Q: A phenylalanine sits among charged and polar neighbours on a helix of our target, the valyl-tRNA synthetase modifier. What does a nanobody need to fit this surface?

Target: MKKLLPLAFLLTASFVTHSADTNDKHCRDVNKLAENVMLFRQEGVSVVRQMEMIESIKPSRDFKRLMEMMVEEAYKEPKFGSEEYKAEAITEFANNWYIQCKQANRNK

Starting nanobody: QWQLVESGGGLVQAGGSLRLSCTASGFSVSGANLGWYRQTAGNEREWVAFIVEANLIVYADSVKGRFTISRDNAKNTVYLQMNSLKPEDTAVYYCAAVELSGGRYTSYWGQGTPVTVSS

Backbone model:
Amino acid sequence: MKKLLPLAFLLTASFVTHSADTNDKHCRDVNKLAENVMLFRQEGVSVVRQMEMIESIKPSRDFKRLMEMMVEEAYKEPKFGSEEYKAEAITEFANNWYIQCKQANRNK
Amino acid sequence: QWQLVESGGGLVQAGGSLRLSCTASGFSVSGANLGWYRQTAGNEREWVAFIVEANLIVYADSVKGRFTISRDNAKNTVYLQMNSLKPEDTAVYYCAAVELSGGRYTSYWGQGTPVTVSS
């Protein structure tokens, strides 16, 4: 079961300053990023490779922390063999990141 | 309907180079999740290089530094430039796209293009 505390802290810090429309767009971007991170996980990319990718794009400090936490969370989940279970893993991971993003912004 | 067509495979000596092409129809390669996979006889298909929206790119350890994935949006094509080829790179190479929409994971595959690297 996924722990929510670190995600909520990072999402809160990232989204406090945005308007409602901008916050929804931002959370949709977080959702897409989470899809891609779990897609890499499900396709067999190693955690080290994803961390190296993060460093190579030279992200801002806050974006780096977000991506690193997201990658760490993805590798707590199993790598599945079937497309159906991969789809479930990707969708659930991305939904959770989107929902927590929206919840963090609503609380502000 | 999404379709992918690979080309550019063939026979090459070790140390040589090839460029594989994957041309898409029915969707834009811009912002799509695409990758190259390869399969040797009797083995599972393995990922080689993957490119997603925002041009995030990852490579398998066995090809890092030798292979380069890129896309040309004007030609709706994804490339795999393969340099310093080794006999271990001998495989059928597949282009694949992954559609993540509406809670579904759907893979679209090309027909494959054979690559043989002779020693």
């Amino acid at each position: 079961m996924k722990k929510l505390l670190p995600l909520a802290f990072l999402l809160t810090a990232s989204f406090v300053t945005h308007s409602a429309d901008t916050n929804d767009k931002h959370c949709r971007d977080v959702n897409k990023l989470a899809e891609n991170v779990m897609l890499f996980r499900q396709e067999g990319v190693s955690v080290v490779r994803q961390m190296e990718m993060i460093e190579s794009i030279k992200p801002s400090r806050d974006f780096k922390r977000l991506m690193e936490m997201m990658v760490e969370e993805a590798y707590k989940e199993p790598k599945f063999g079937s497309e159906e279970y991969k789809a479930e893993a990707i969708t659930e991971f991305a939904n959770n990141w989107y929902i927590q993003c929206k919840q963090a912004n609503r609380n502000k | 309907q999404w379709q992918l067509v690979e080309s550019g495979g063939g026979l090459v000596q070790a140390g040589g180079s090839l460029r594989l092409s994957c041309t898409a129809s029915g969707f834009s390669v811009s912002g799509a999740n695409l990758g190259w996979y390869r399969q040797t006889a009797g083995n599972e298909r393995e990922w080689v290089a993957f490119i997603v929206e925002a041009n995030l790119i990852v490579y398998a350890d066995s090809v890092k530094g030798r292979f380069t994935i890129s896309r040309d949006n004007a030609k709706n094509t994804v490339y795999l430039q393969m340099n310093s080829l080794k006999p271990e790179d001998t495989a059928v190479y597949y282009c694949a796209a992954v559609e993540l929409s509406g809670g579904r994971y759907t893979s679209y595959w090309g027909q494959g293009t054979p690559v043989t690297v002779s020693s």

A: The structures here are computed, so every effect on binding is a prediction, not a measurement. Numbering runs sequentially along each chain, without an antibody scheme. Each variant is compared with the template, the best design so far.

Q: Weaker or stronger: the binder with A54I?

A: Stronger, by prediction. The starting design has no reliable placement, whereas this variant rests I54, in CDR2, against target L33 and N36. The larger hydrophobic side chain probably helps seat the loop. A54I enters the template.

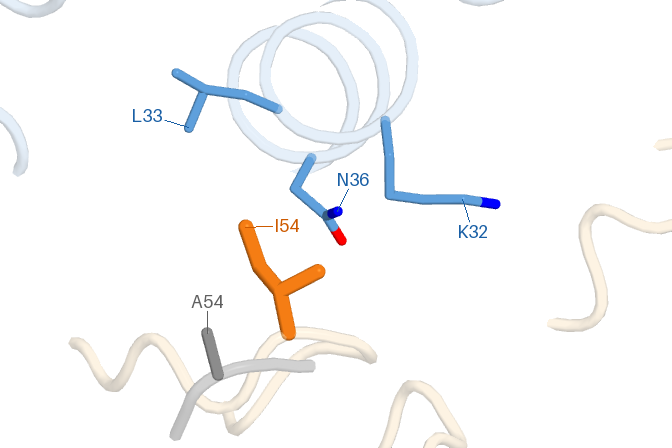
A54I beside target K32, L33 and N36, with the old side chain gray, the new one orange and target residues blue. Here and below, any dashes link polar atoms that lie close in one sampled model; a bond that most other predictions lack is treated as absent in the text.

Q: I'm worried L100Y/R104K might wreck binding. Should I be?

A: Yes, binding is predicted to worsen. In CDR3, L100 only grazes target L39 and I90, and R104 grazes target A87. The variant cannot be placed confidently, so contacts don't reveal which change hurts. Neither is kept.

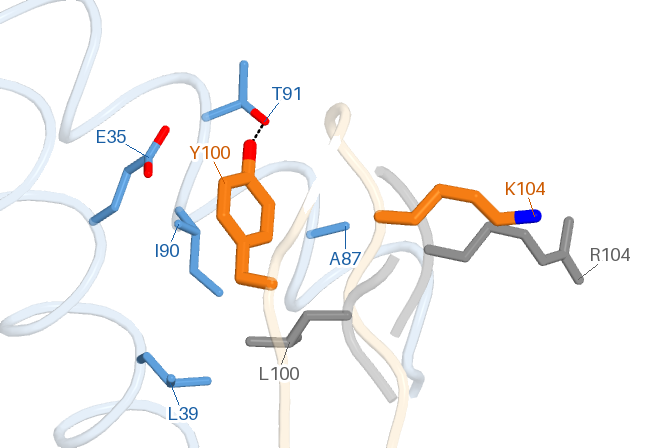
L100Y/R104K with target E35, L39, A87, I90 and T91.

Q: Any binding penalty from F50Y?

A: None predicted, and no bonus either. F50 in CDR2 lies against target F40. Tyrosine keeps that aromatic contact and also reaches target E43, without evident benefit. F50 stays.

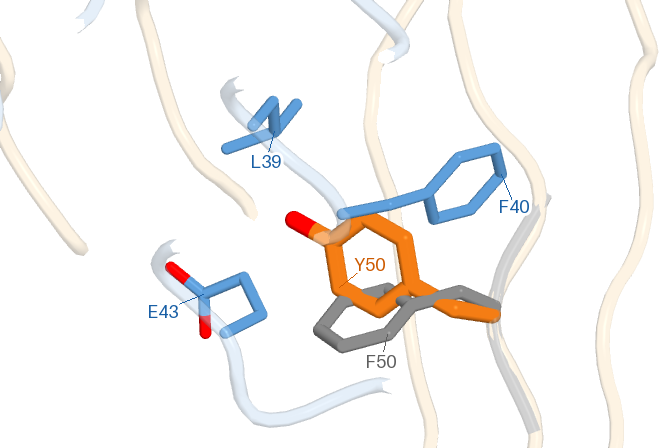
F50Y with target L39, F40 and E43.

Q: Is V52T/E53D an improvement or a regression?

A: A large predicted improvement. In CDR2, threonine preserves valine's packing against target N36 and F40 and adds a hydrogen bond to N36. The shorter aspartate also hydrogen-bonds to N36, keeping the salt bridge to target K32 and remaining near the like-charged target E35.

Elsewhere, binder W47, L56 and L100 gain packing against target R49, N36 and I90 respectively, while binder I54 leaves target L33 and binder Y105 leaves target L39. The new hydrogen bonds plausibly explain the gain, though neither change can claim it alone. Both join the template.

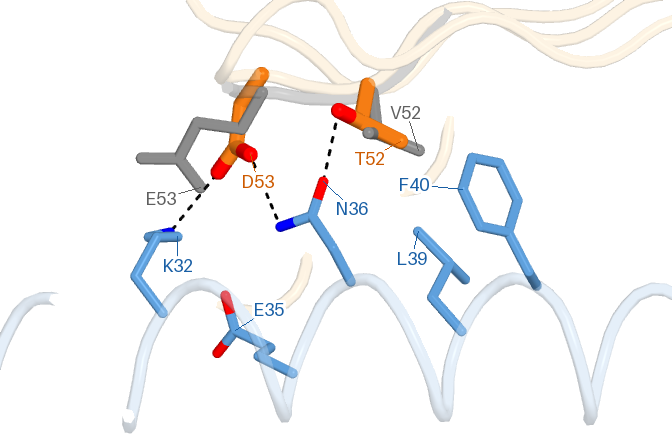
V52T/E53D with target K32, E35, N36, L39 and F40.

Q: Would V98I/Y105L be expected to raise or lower binding?

A: Neither; predicted binding is about the same. In CDR3, I98 settles against target L39 and E43, which valine only brushes. L105 still meets target E83 and A87 but loses tyrosine's hydrogen bond to E43 and its packing against K86 and I90. Gains and losses may cancel. The template stands.

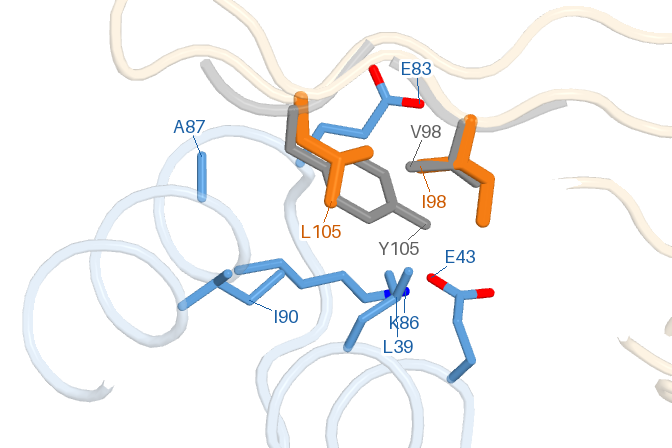
V98I/Y105L with target L39, E43, E83, K86, A87 and I90.

Q: Does S107R bring about stronger binding?

A: No, modelled binding matches the template. S107 in CDR3 hydrogen-bonds to target E83 through both side chain and backbone. Arginine keeps the backbone bond and forms a salt bridge with target E43, but approaches the positive target K86, perhaps offsetting the gain. S107 stays.

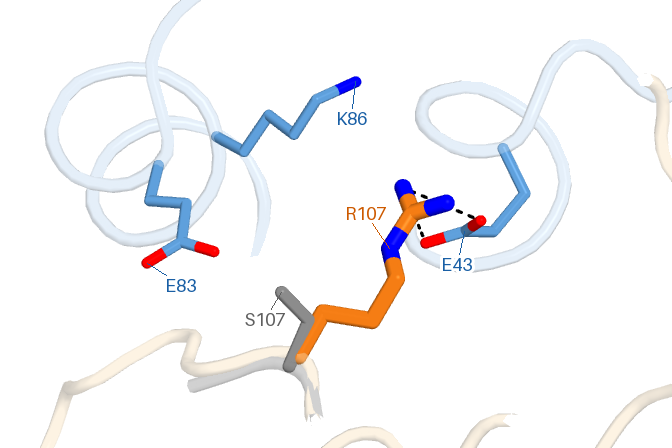
S107R with target E43, E83 and K86.

Q: Weaker or stronger with F50D/L56W?

A: Much weaker, in the predictions. F50 now contacts target L39, F40 and E43; aspartate keeps only F40 and puts a negative charge beside E43. Also in CDR2, W56 retains leucine's contacts with target N36, F40 and M53 and adds L33 and M67. Binder Y37 loses its hydrogen bond to target E43. Repulsion is a plausible cause, but tryptophan's bulk may contribute. Both changes are dropped.

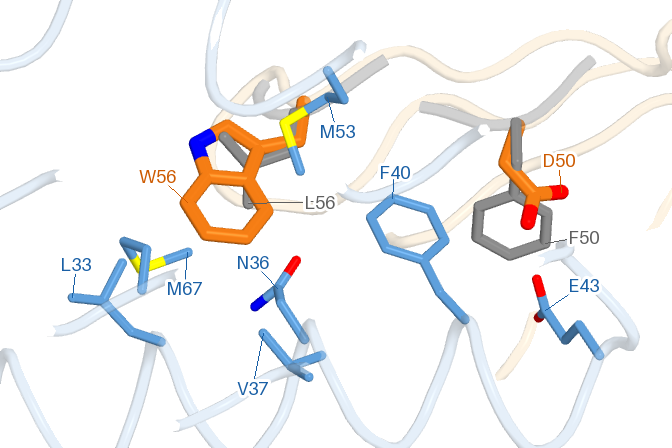
F50D/L56W with target L33, N36, V37, F40, E43, M53 and M67.

Q: Should I worry that I54V might spoil binding?

A: Yes, it is predicted to weaken. I54 in this template touches target K32 and N36, while valine, a carbon shorter, reaches only K32. Together with the alanine comparison, this suggests that reaching N36 matters. I54 stays.

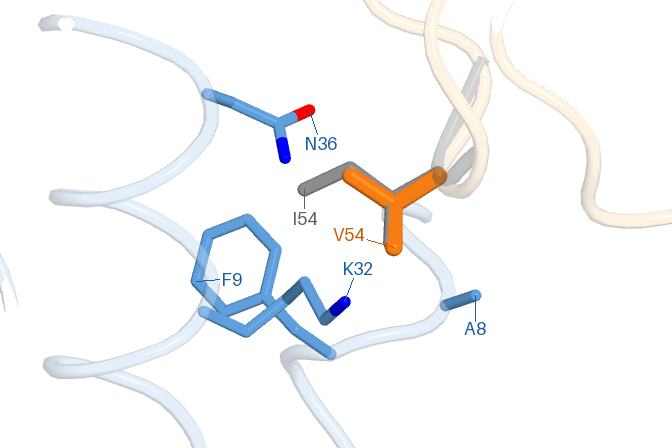
I54V with target A8, F9, K32 and N36.

Q: Is there a binding penalty from Y105L/S107R?

A: None is computed, nor any bonus. L105 keeps packing against target K86, A87 and I90 but gives up E43 and E83. R107 replaces serine's hydrogen bonds with salt bridges to those glutamates, while sitting near target K86. The trade appears even, and the template is unchanged.

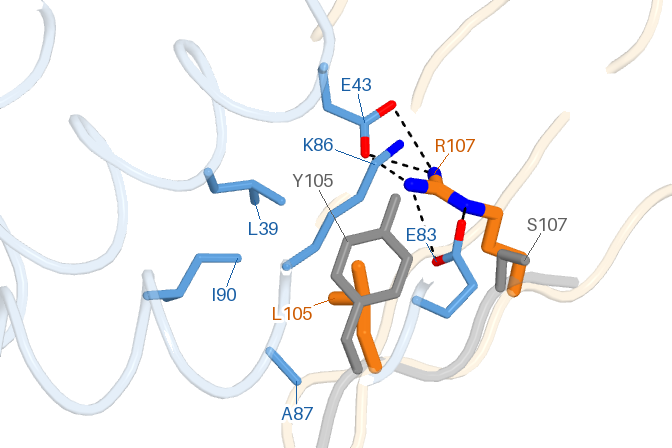
Y105L/S107R with target L39, E43, E83, K86, A87 and I90.

Q: In terms of binding, is S107Y an improvement or a regression?

A: A predicted regression. Tyrosine packs against and hydrogen-bonds to target E43, but serine's bonds to target E83 disappear. Unlike arginine, it offers no salt bridge in exchange, which may explain the cost. It is not kept.

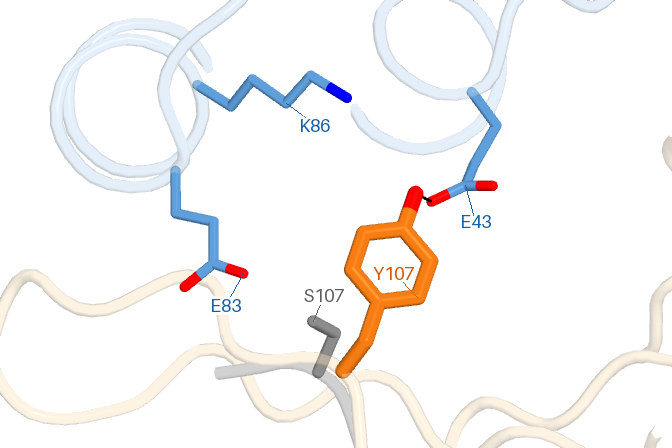
S107Y with target E43, E83 and K86.

Q: Would L100I/S107R raise or lower binding relative to the template?

A: Neither; binding is expected to stay level. I100 adds target L39 to leucine's contacts with E35 and I90. R107 loses the hydrogen bonds to target E83 and lies near K86, but again pairs with E43, which may compensate. Neither change carries forward.

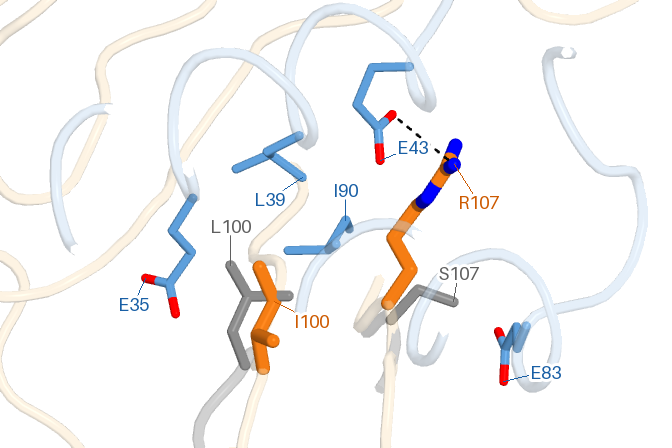
L100I/S107R with target E35, L39, E43, E83 and I90.

Q: Does T52A give stronger binding than the template?

A: No, predicted binding weakens sharply. Alanine still touches target N36 and F40, but has no hydroxyl to hydrogen-bond with N36. This single change points to that bond as important, although threonine's extra bulk may also help. T52 stays.

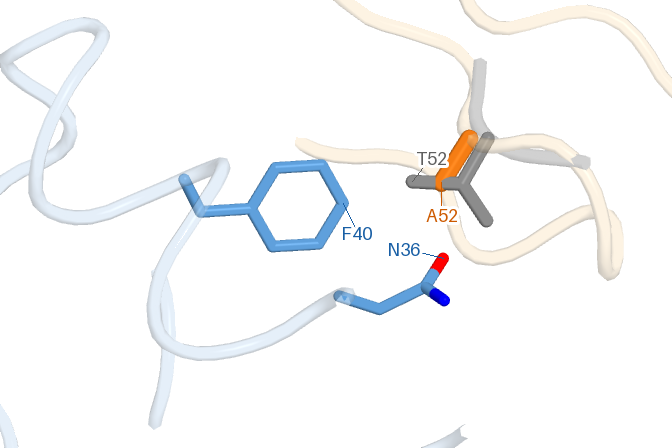
T52A with target N36 and F40.

Q: Weaker or stronger: the binder with D53W?

A: Far weaker, by prediction. Aspartate pairs with target K32 and hydrogen-bonds to target N36; with tryptophan, no dependable pose emerges. A bulky neutral ring presumably cannot replace those polar interactions. D53 stays.

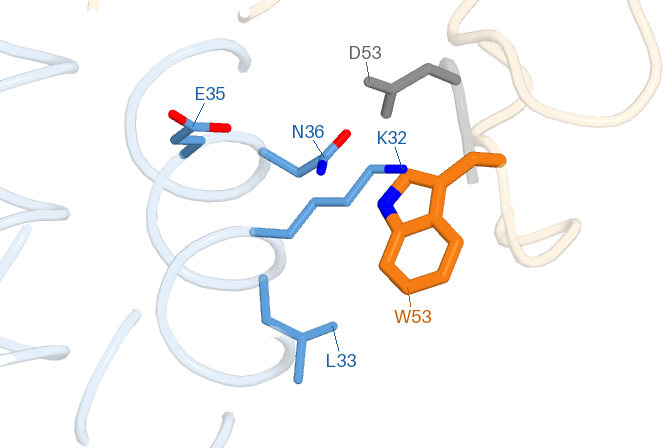
D53W with target K32, L33, E35 and N36.

Q: I'm worried D53P/Y105H might wreck binding. Should I be?

A: Yes, a large loss is predicted, and the binder's placement becomes uncertain. Proline removes the carboxylate that engages target K32 and N36 and constrains the backbone. Histidine replaces a tyrosine that contacts target E43, E83, K86, A87 and I90. Earlier variants make proline the likelier cause, but this pair doesn't isolate it. Neither is kept.

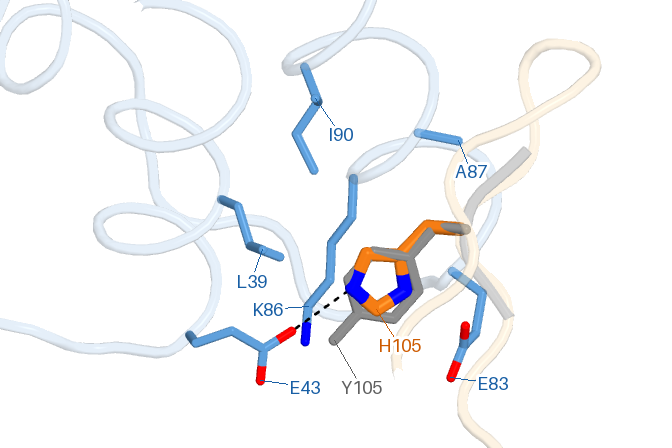
Y105H with target L39, E43, E83, K86, A87 and I90.

Q: Any binding penalty from Y105K?

A: No penalty is predicted, and no gain. Lysine forms salt bridges with target E43 and E83 and still touches A87. Tyrosine's broader packing is lost, as are binder S107's bonds to target E83, so charge pairing may simply make up the difference. Y105 stays.

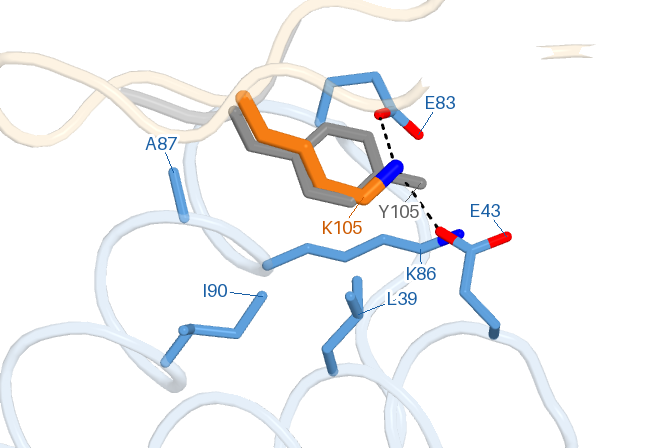
Y105K with target L39, E43, E83, K86, A87 and I90.

Q: Is L56D an improvement or a regression over the template?

A: A severe predicted regression. Leucine nestles against target N36, F40 and M53, whereas the aspartate variant finds no convincing placement. Burying a charge against this largely hydrophobic patch is probably costly. L56 stays.

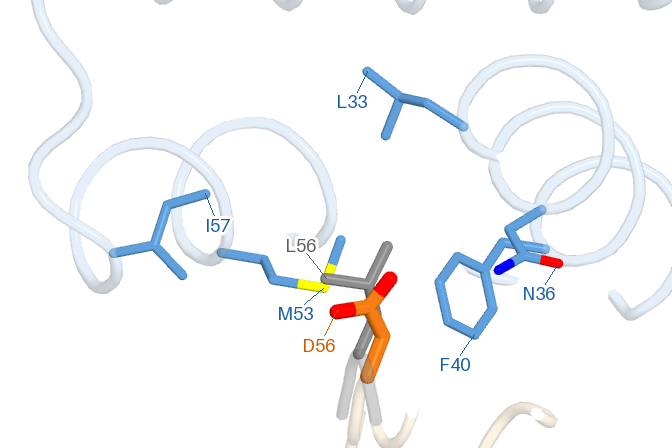
L56D with target L33, N36, F40, M53 and I57.

Q: Which design comes out best overall?

A: The one carrying A54I/V52T/E53D, all in CDR2. It is predicted to bind far better than the start, with a confidently modelled interface.

Its sequence: QWQLVESGGGLVQAGGSLRLSCTASGFSVSGANLGWYRQTAGNEREWVAFITDINLIVYADSVKGRFTISRDNAKNTVYLQMNSLKPEDTAVYYCAAVELSGGRYTSYWGQGTPVTVSS

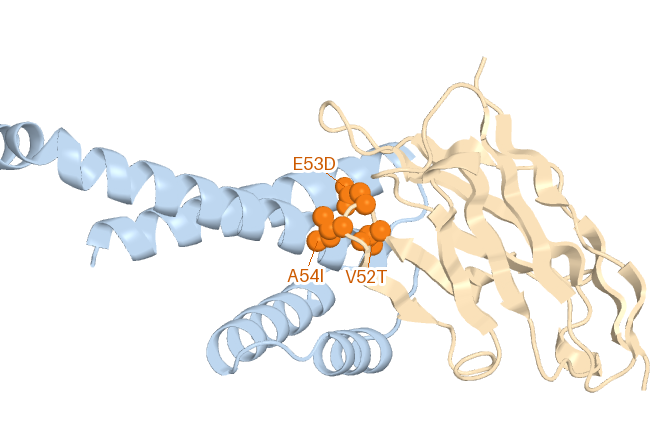
The whole final complex, with the target pale blue, the binder pale orange and side chains that differ from the start as orange spheres.

Q: So what does this target want from a binder?

A: The predictions favor a closely fitted CDR2: threonine at 52 and aspartate at 53 to hydrogen-bond with target N36, the aspartate also pairing with K32, and isoleucine at 54 to reach both. Around target F40 they favor an aromatic ring at binder position 50 and a hydrophobic residue such as leucine at 56. Binder Y37, W47, V58, D61 and K64 extend the modelled interface, though no variant tests them.

CDR3 looks more tolerant. Position 105 accepts tyrosine, leucine or lysine, and 107 accepts serine or arginine, near target E43 and E83. The predictions argue against shrinking 52 or 54, putting a bulky ring at 53 or 107, and placing an acid at 56 or, less certainly, at 50.